Student: The target is a UBC core domain-containing protein from Protostomia: MATSSGGDSQEGWLFLVASGSGDGSVSWGLENEDDMDLRVWTGTIIGPPRTTYEGRIYNLRIECGDDYPQRPPNVWFITRINMKGIDHMGKVCSRDVPILCKWQNSYTMATLLRDLRRSMTLKENLKLPQPPEGSTY

The starting nanobody, numbered sequentially like the target, is: QVQLQESGGGLVQPGGSLRLSCAASGSISSLIFMGWYRQAPGKQREPVAISKTEEKLLYAEPVKGRFTISRDNAQNKVYLQMNSLKPEDTAVYYCWLFDVELFRPSWGQGTQVTVSS

A model of the two together, with the target as the first chain:
């Protein structure tokens, strides 16, 4: 996919990428510049150091329903991950993830992705054995 | 917070033209989409035209070739030139801005466009 003249495309297959942190550890964008729907986004998280996630690239599918931002988005990891709150299909289960369970309409995509990355550093997650790097659901 | 003010709606005969304008003010990020949605009575709000950049312009299929979106980034304004209007174009037209960095939409109050049958 060709990059737009005014966009901040970082990759040939992503039209637009916004960064949720100064170090680039979380970001999101669109794969299709012709998509008028704007309901489905791709998120990216870089695994934090001193965890079994370290340095791995995690892609996520993020779906904003009709009631967004009053209701949280639906979130799936595309890249396989072993982490509490993620089911066998990669879906982030809202009852196990506080930011989705206690969603506020003021939360941003950056807030969501940073919180998921922070969850990787929690005692219950940081040493969990991980699937092969780069594998997908 | 972003405020959007539409103008230019009205009553027009089939085949006529209208030009909608929208000015955005307030705290506006450098990475935004602007555009127009519409809602006819009894129907869901639908996208009409979206400017993702000054050069990447998208149109809903029913309006392709008849409507033209343009945008003045210096003044944070977006325009919709509507030509060859049909009765099925009758709707409330909403200016729309999506802040990609904050991941937030903003909506105008809407302006009525009526194309007489």
């Amino acid at each position: 996919m060709a990059t737009s003249s005014g966009g901040d495309s970082q990759e040939g297959w992503l039209f637009l990428v916004a960064s949720g942190s100064g170090d680039g550890s979380v970001s999101w964008g669109l794969e299709n510049e012709d998509d008028m729907d704007l309901r489905v986004w791709t998120g990216t998280i870089i695994g934090p150091p001193r965890t079994t996630y370290e340095g791995r690239i995690y892609n996520l599918r993020i779906e904003c329903g009709d009631d967004y931002p009053q209701r949280p988005p639906n979130v799936w990891f595309i890249t396989r991950i072993n982490m509490k709150g993620i089911d066998h299909m990669g879906k982030v289960c809202s009852r196990d993830v506080p930011i989705l369970c206690k969603w506020q309409n003021s939360y941003t995509m950056a807030t969501l992705l940073r919180d998921l990355r922070r969850s990787m550093t929690l005692k219950e997650n940081l040493k969990l054995p991980q699937p092969p790097e780069g594998s997908t659901y | 917070q972003v405020q959007l003010q539409e103008s230019g709606g009205g009553l027009v005969q089939p085949g006529g033209s209208l030009r909608l304008s929208c000015a955005a003010s307030g705290s506006i990020s450098s990475l935004i989409f602007m555009g127009w949605y519409r809602q006819a009575p009894g129907k869901q709000r639908e996208p009409v035209a979206i400017s993702k950049t000054e050069e990447k312009l998208l149109y809903a299929e029913p309006v392709k070739g008849r409507f033209t979106i343009s945008r003045d980034n210096a003044q944070n304004k977006v325009y919709l030139q509507m030509n060859s209007l049909k009765p099925e174009d009758t709707a409330v037209y909403y200016c729309w801005l999506f802040d990609v960095e904050l991941f937030r939409p903003s909506w105008g109050q809407g302006t009525q466009v009526t194309v007489s049958s």

Tutor: The structures and the effect of each substitution come from predictions, not measurements.

Student: What does L58K+V100H+R104Q do to the nanobody?

Tutor: It scores far below the parent, our starting design. There, binder L58 in CDR2 rests against target D34 and M36. In CDR3, V100 meets target L16 and W41, while R104 hydrogen-bonds to target Y68 and the backbone of N105 to Y107. The variant has no reliable pose. Making hydrophobic contacts polar may hurt, but the three effects cannot be separated.

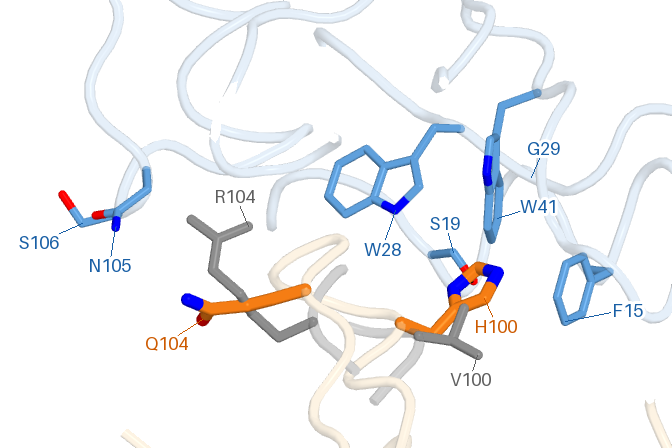
Binder V100H+R104Q near target W28, W41, N105 and S106, with old side chains gray, new ones orange and target residues blue. These views use one predicted model apiece and draw its polar contacts as dashes; the text goes by what most predictions agree on, which may be fewer bonds.

Student: And T53L+E101M?

Tutor: The predicted effect is strongly negative. Binder T53 in CDR2 has no consistent contact, and E101 in CDR3 only grazes target W28. Such sparse contacts do not explain the drop.

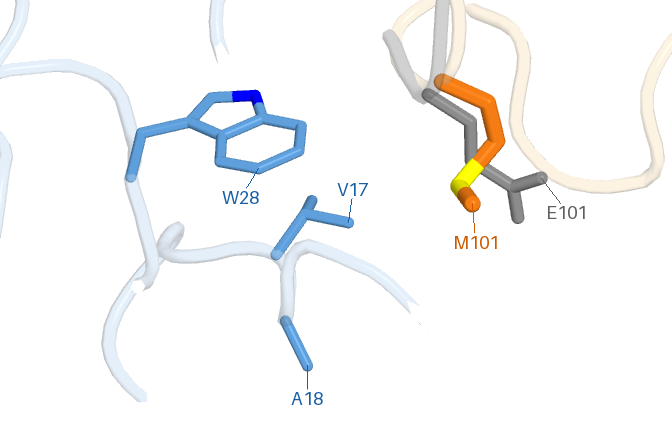
Binder E101M beside target V17, A18 and W28.

Student: How does K56R+F98Y fare?

Tutor: It scores far below the parent. Binder K56 in CDR2 forms salt bridges with target E33 and D34, and F98 in CDR3 lies against target W41. Charge and aromatic character are preserved, yet the pose becomes uncertain. Arginine's broader tip or tyrosine's hydroxyl may fit poorly.

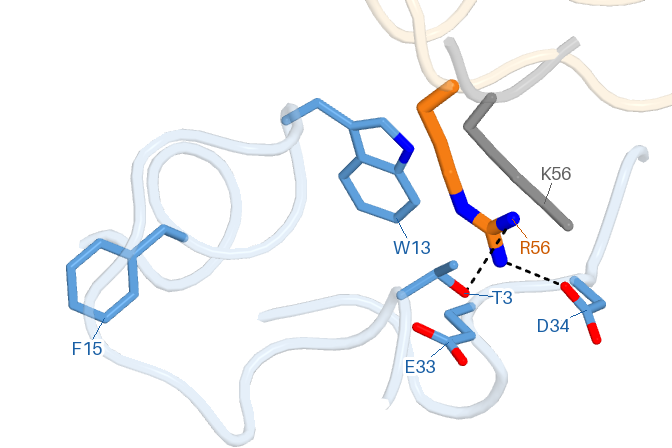
Binder K56R near target F15, E33 and D34.

Student: What about T53E+F103Y?

Tutor: It has a large negative predicted effect. Binder F103 in CDR3 sits among target W28, W41, C64, Y68 and M109, a mostly hydrophobic pocket. A hydroxyl there might lack a partner, or the new charge at binder position 53 might be unwelcome near the target's acidic loop. No dependable pose settles the question.

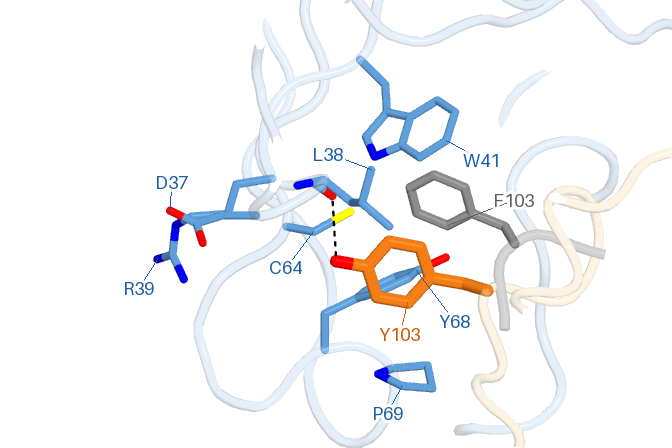
Binder F103Y with target W41, C64 and Y68.

Student: What happens with L31N+L102I?

Tutor: This variant scores below the parent. Binder L31 in CDR1 contacts target L16, while L102 in CDR3 just brushes target T108. Polar asparagine may be a poor neighbor for the target's leucine, though the new contacts are uncertain and isoleucine could contribute.

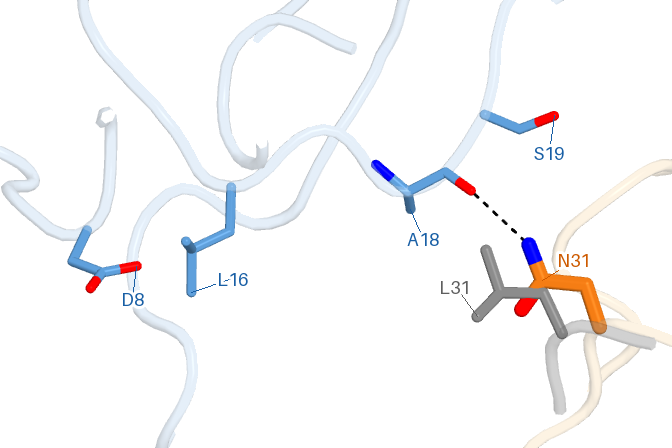
Binder L31N near target L16, A18 and S19.

Student: And F33R+E55S+F103I?

Tutor: The predicted effect is strongly negative. Binder F33 in CDR1 covers target L16, L30 and L38, whereas E55 in CDR2 has no regular partner. No clear pose emerges. Plausibly, arginine brings charge onto a greasy patch while isoleucine underfills the pocket around binder position 103.

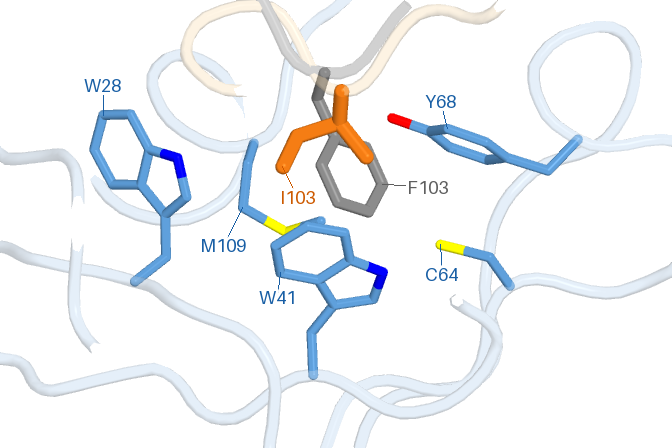
Binder F103I among target W28, W41, Y68 and M109.

Student: How about L58F+Y59D?

Tutor: It scores far below the parent. In CDR2, binder L58 leans on target D34 and M36, and Y59 skims that methionine. A rigid ring may fit less well than leucine, and aspartate may be repelled by the acidic loop, but the variant cannot be placed reliably.

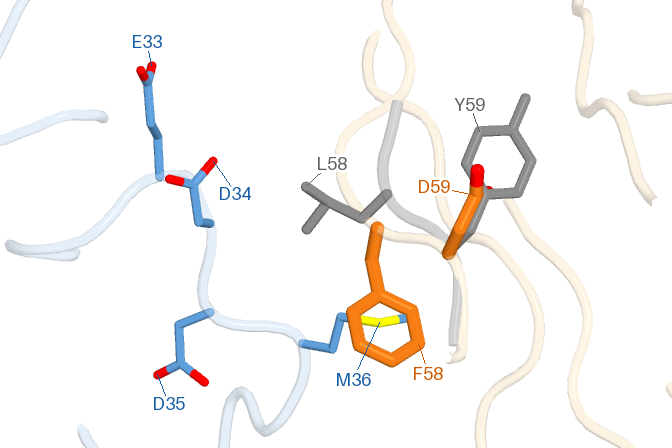
Binder L58F+Y59D overlaid on the parent's pose, near target D34, D35 and M36.

Student: What does L58Y+F98S give?

Tutor: A strongly negative predicted effect. Tyrosine adds bulk where binder L58 meets target M36, and serine removes the ring that binder F98 sets against target W41. Either could explain why the pose is no longer well defined.

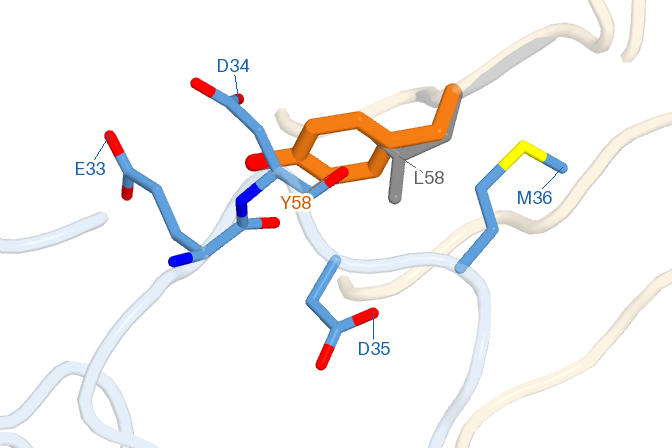
Binder L58Y overlaid on the parent's pose, beside target D34 and M36.

Student: And F33R+E101Y?

Tutor: It scores far below the parent, still the starting design. Binder E101 has little contact to lose, whereas F33 lies against target leucines. Both variants containing F33R lack a trustworthy pose, which suggests that charge suits this patch poorly, although neither isolates it.

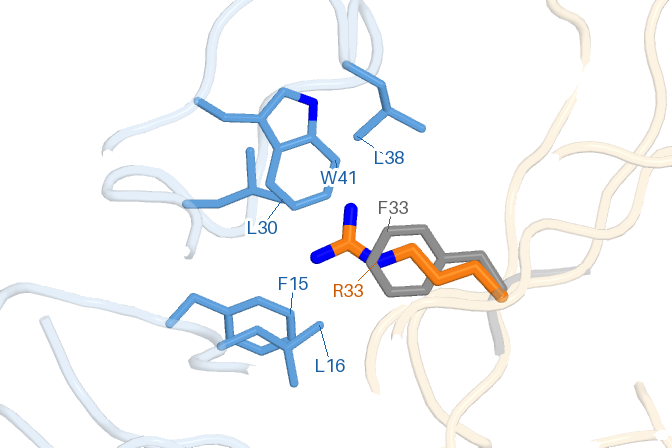
Binder F33R overlaid on the parent's pose, near target L16, L30 and L38.

Student: What about L31V+K52L?

Tutor: This scores far above the parent and replaces it. Binder K52 in CDR2 contacts target F15 and hydrogen-bonds to the backbone of target E33 and D35; leucine instead settles against target L30 and E33. Binder V31 leaves target L16 and only grazes A18. Elsewhere, binder F33 gains target W41 and binder L58 gains target E33, while binder R104 loses hydrogen bonds to target Y68, N105 and S106. Burying leucine may cost less than stripping water from lysine, but the gain belongs to the pair.

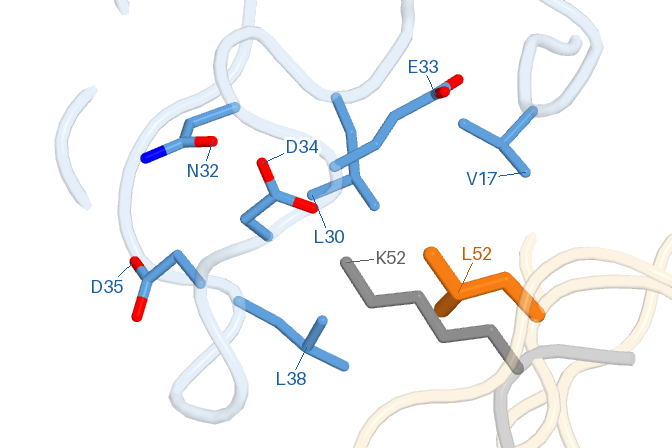
Binder K52L with target L30, E33 and D35.

Student: From that parent, how does L52W+T53F do?

Tutor: Its predicted effect is strongly negative. Binder L52 fits against target L30 and E33, with T53 lightly touching target L16 and V17. Two large adjacent rings may overcrowd this surface, though the pose is too uncertain to tell.

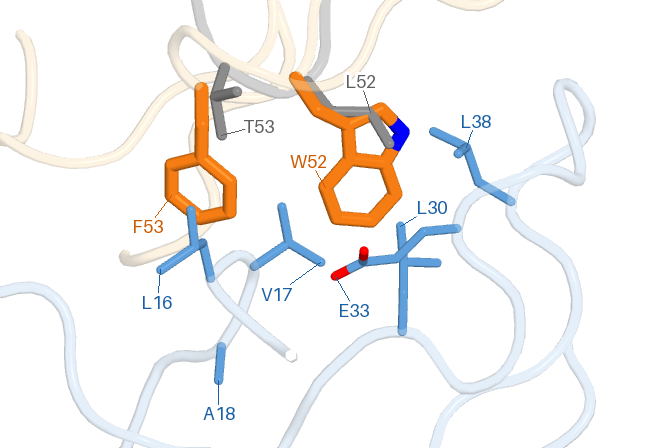
Binder L52W+T53F overlaid on the parent's pose, near target L16, V17, L30 and E33.

Student: And I50M+L52F+R104K?

Tutor: The predicted effect is positive, so all three carry forward. Binder F52 keeps target L30 and E33 and also reaches W13 and L38. Binder M50 in CDR2 retains target M36, and binder K104 hydrogen-bonds to the backbone of target N105, where arginine only brushes target S106. Binder F98 gains target L38, while binder P47 and L58 lose target M36 and E33, respectively. Phenylalanine may fill the hydrophobic patch better, but its share is unknown.

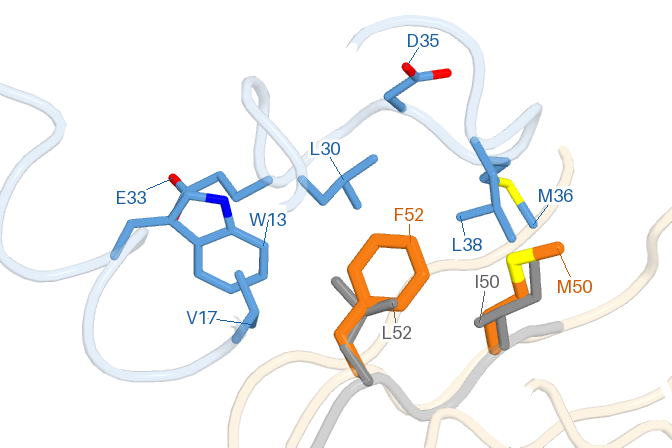
Binder I50M+L52F with target W13, L30, M36 and L38.

Student: What does F52V+K56R do?

Tutor: It scores far below the new parent. Binder V52 reaches only target V17, giving up W13, L30, E33 and L38. Binder R56 also loses target W13 but preserves the salt bridges to target E33 and D34. Lost packing at position 52 seems the likelier cause, although K56R appears in an earlier unfavorable variant too.

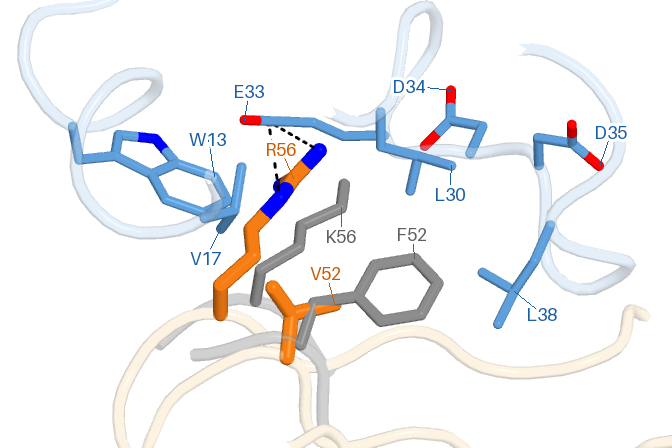
Binder F52V+K56R near target V17, L30, E33 and D34.

Student: How about F33I+F103W?

Tutor: That variant scores above the parent and takes its place. Binder W103 keeps target W41, T108 and M109, trades target C64 for W28, and hydrogen-bonds to target Y68. Tryptophan offers a wider ring and an NH donor, which may suit this aromatic pocket. Binder I33 holds target V17 and L38 but releases L30 and W41. The pair gains even though binder F98 loses target W41 and binder K56 loses its salt bridge to target E33.

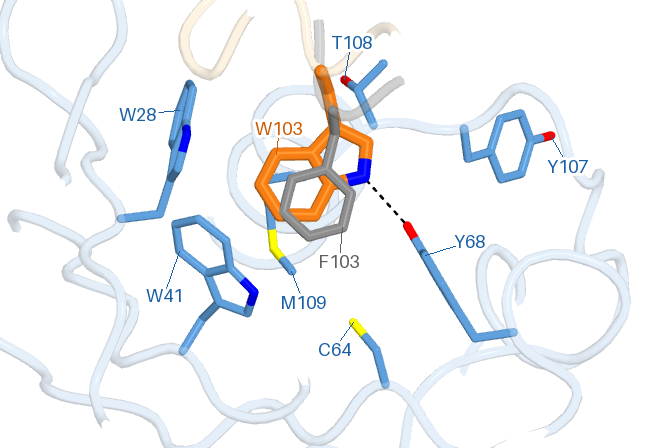
Binder F103W among target W28, W41, Y68 and M109.

Student: And S30W+L58N?

Tutor: The predicted effect is large and negative. Binder S30 in CDR1 hardly meets target T3, while L58 sits against target D34 and M36. Asparagine probably covers that methionine poorly, but with no convincing pose, tryptophan's bulk remains a suspect too.

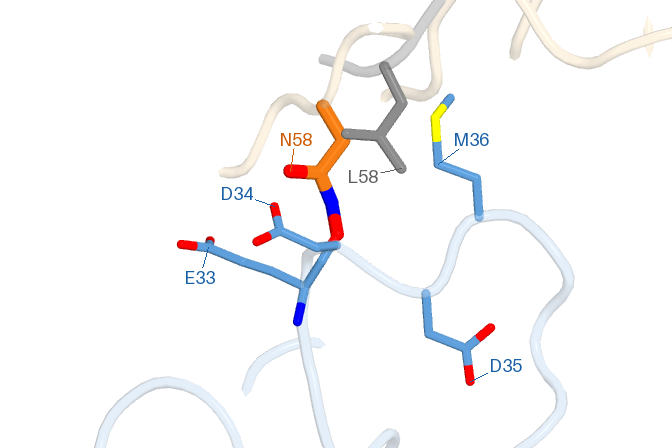
Binder L58N beside target D34 and M36.

Student: What happens with S30Y+Y59H?

Tutor: It scores about level with the parent, which stays. Binder Y30 makes no lasting contact, and H59 skims target M36 just as tyrosine does. Both positions appear peripheral enough to accept these substitutions.

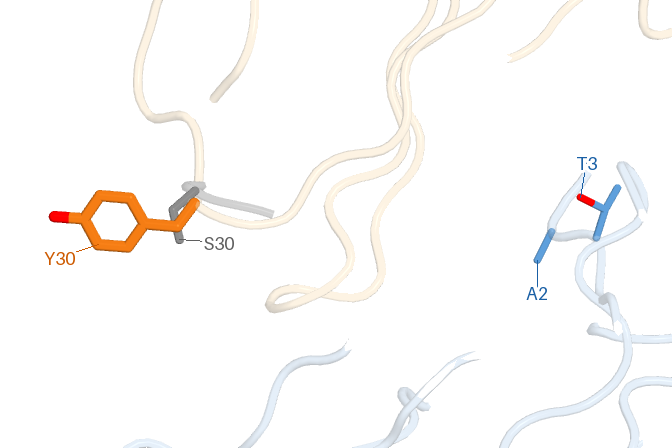
Binder S30Y near target A2 and T3.

Student: What about F52D+L102K?

Tutor: It scores far below the parent. Binder F52 now contacts target V17, L30, E33 and L38, while L102 only grazes target T108. Aspartate removes the ring and puts negative charge beside the acidic loop. That is a plausible cause, though the pose is unresolved and lysine may contribute.

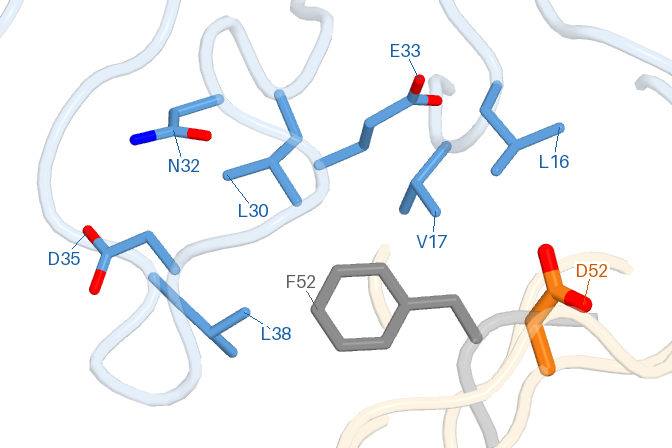
Binder F52D overlaid on the parent's pose, near target V17, L30, E33 and L38.

Student: And T53A+E101D?

Tutor: The predicted effect is strongly negative. Binder A53 loses threonine's contact with target L16. Yet binder D101 gains a hydrogen bond to target S19, and binder P47, F98 and W103 pick up target M36, W41 and C64, respectively. The contacts do not account for so large a drop.

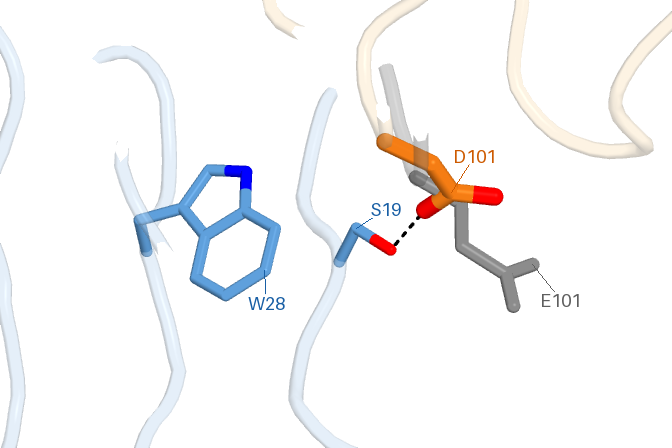
Binder E101D with target S19 and W28.

Student: Which design comes out best overall?

Tutor: The one carrying L31V+F33I+I50M+K52F+F103W+R104K, which scores far above the start and has a confidently predicted interface: QVQLQESGGGLVQPGGSLRLSCAASGSISSVIIMGWYRQAPGKQREPVAMSFTEEKLLYAEPVKGRFTISRDNAQNKVYLQMNSLKPEDTAVYYCWLFDVELWKPSWGQGTQVTVSS

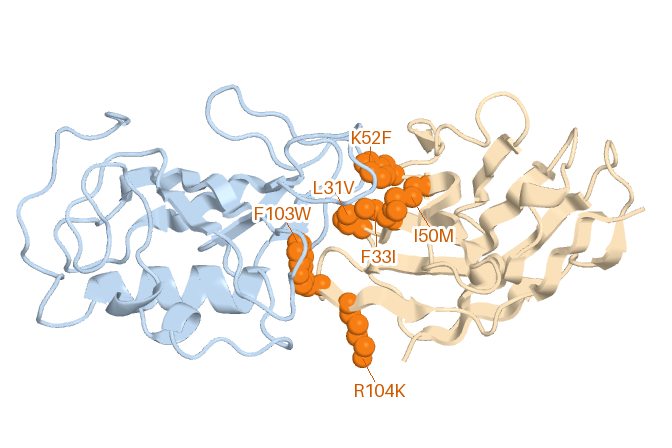
The whole final complex, with the target pale blue, the binder pale orange and side chains that differ from the start as orange spheres.

Student: So what does this target want from a binder?

Tutor: The predictions favor two hydrophobic anchors: phenylalanine at binder position 52, against target V17, L30, E33 and L38, and tryptophan at 103, among target W28, W41 and M109 with a hydrogen bond to target Y68. Nonpolar side chains support them. Binder I33 and W96 meet target L38, binder M50 and L58 cover target M36, and binder V100 contacts target V17 and W41 while its backbone hydrogen-bonds to target W28. Binder K56 supplies a positive charge for target D34.

They disfavor variants with charge at binder position 33, a small or acidic residue at 52, or replacements for T53, K56, L58, F98 or E101. Because substitutions always come in groups here, each single-position preference remains an inference.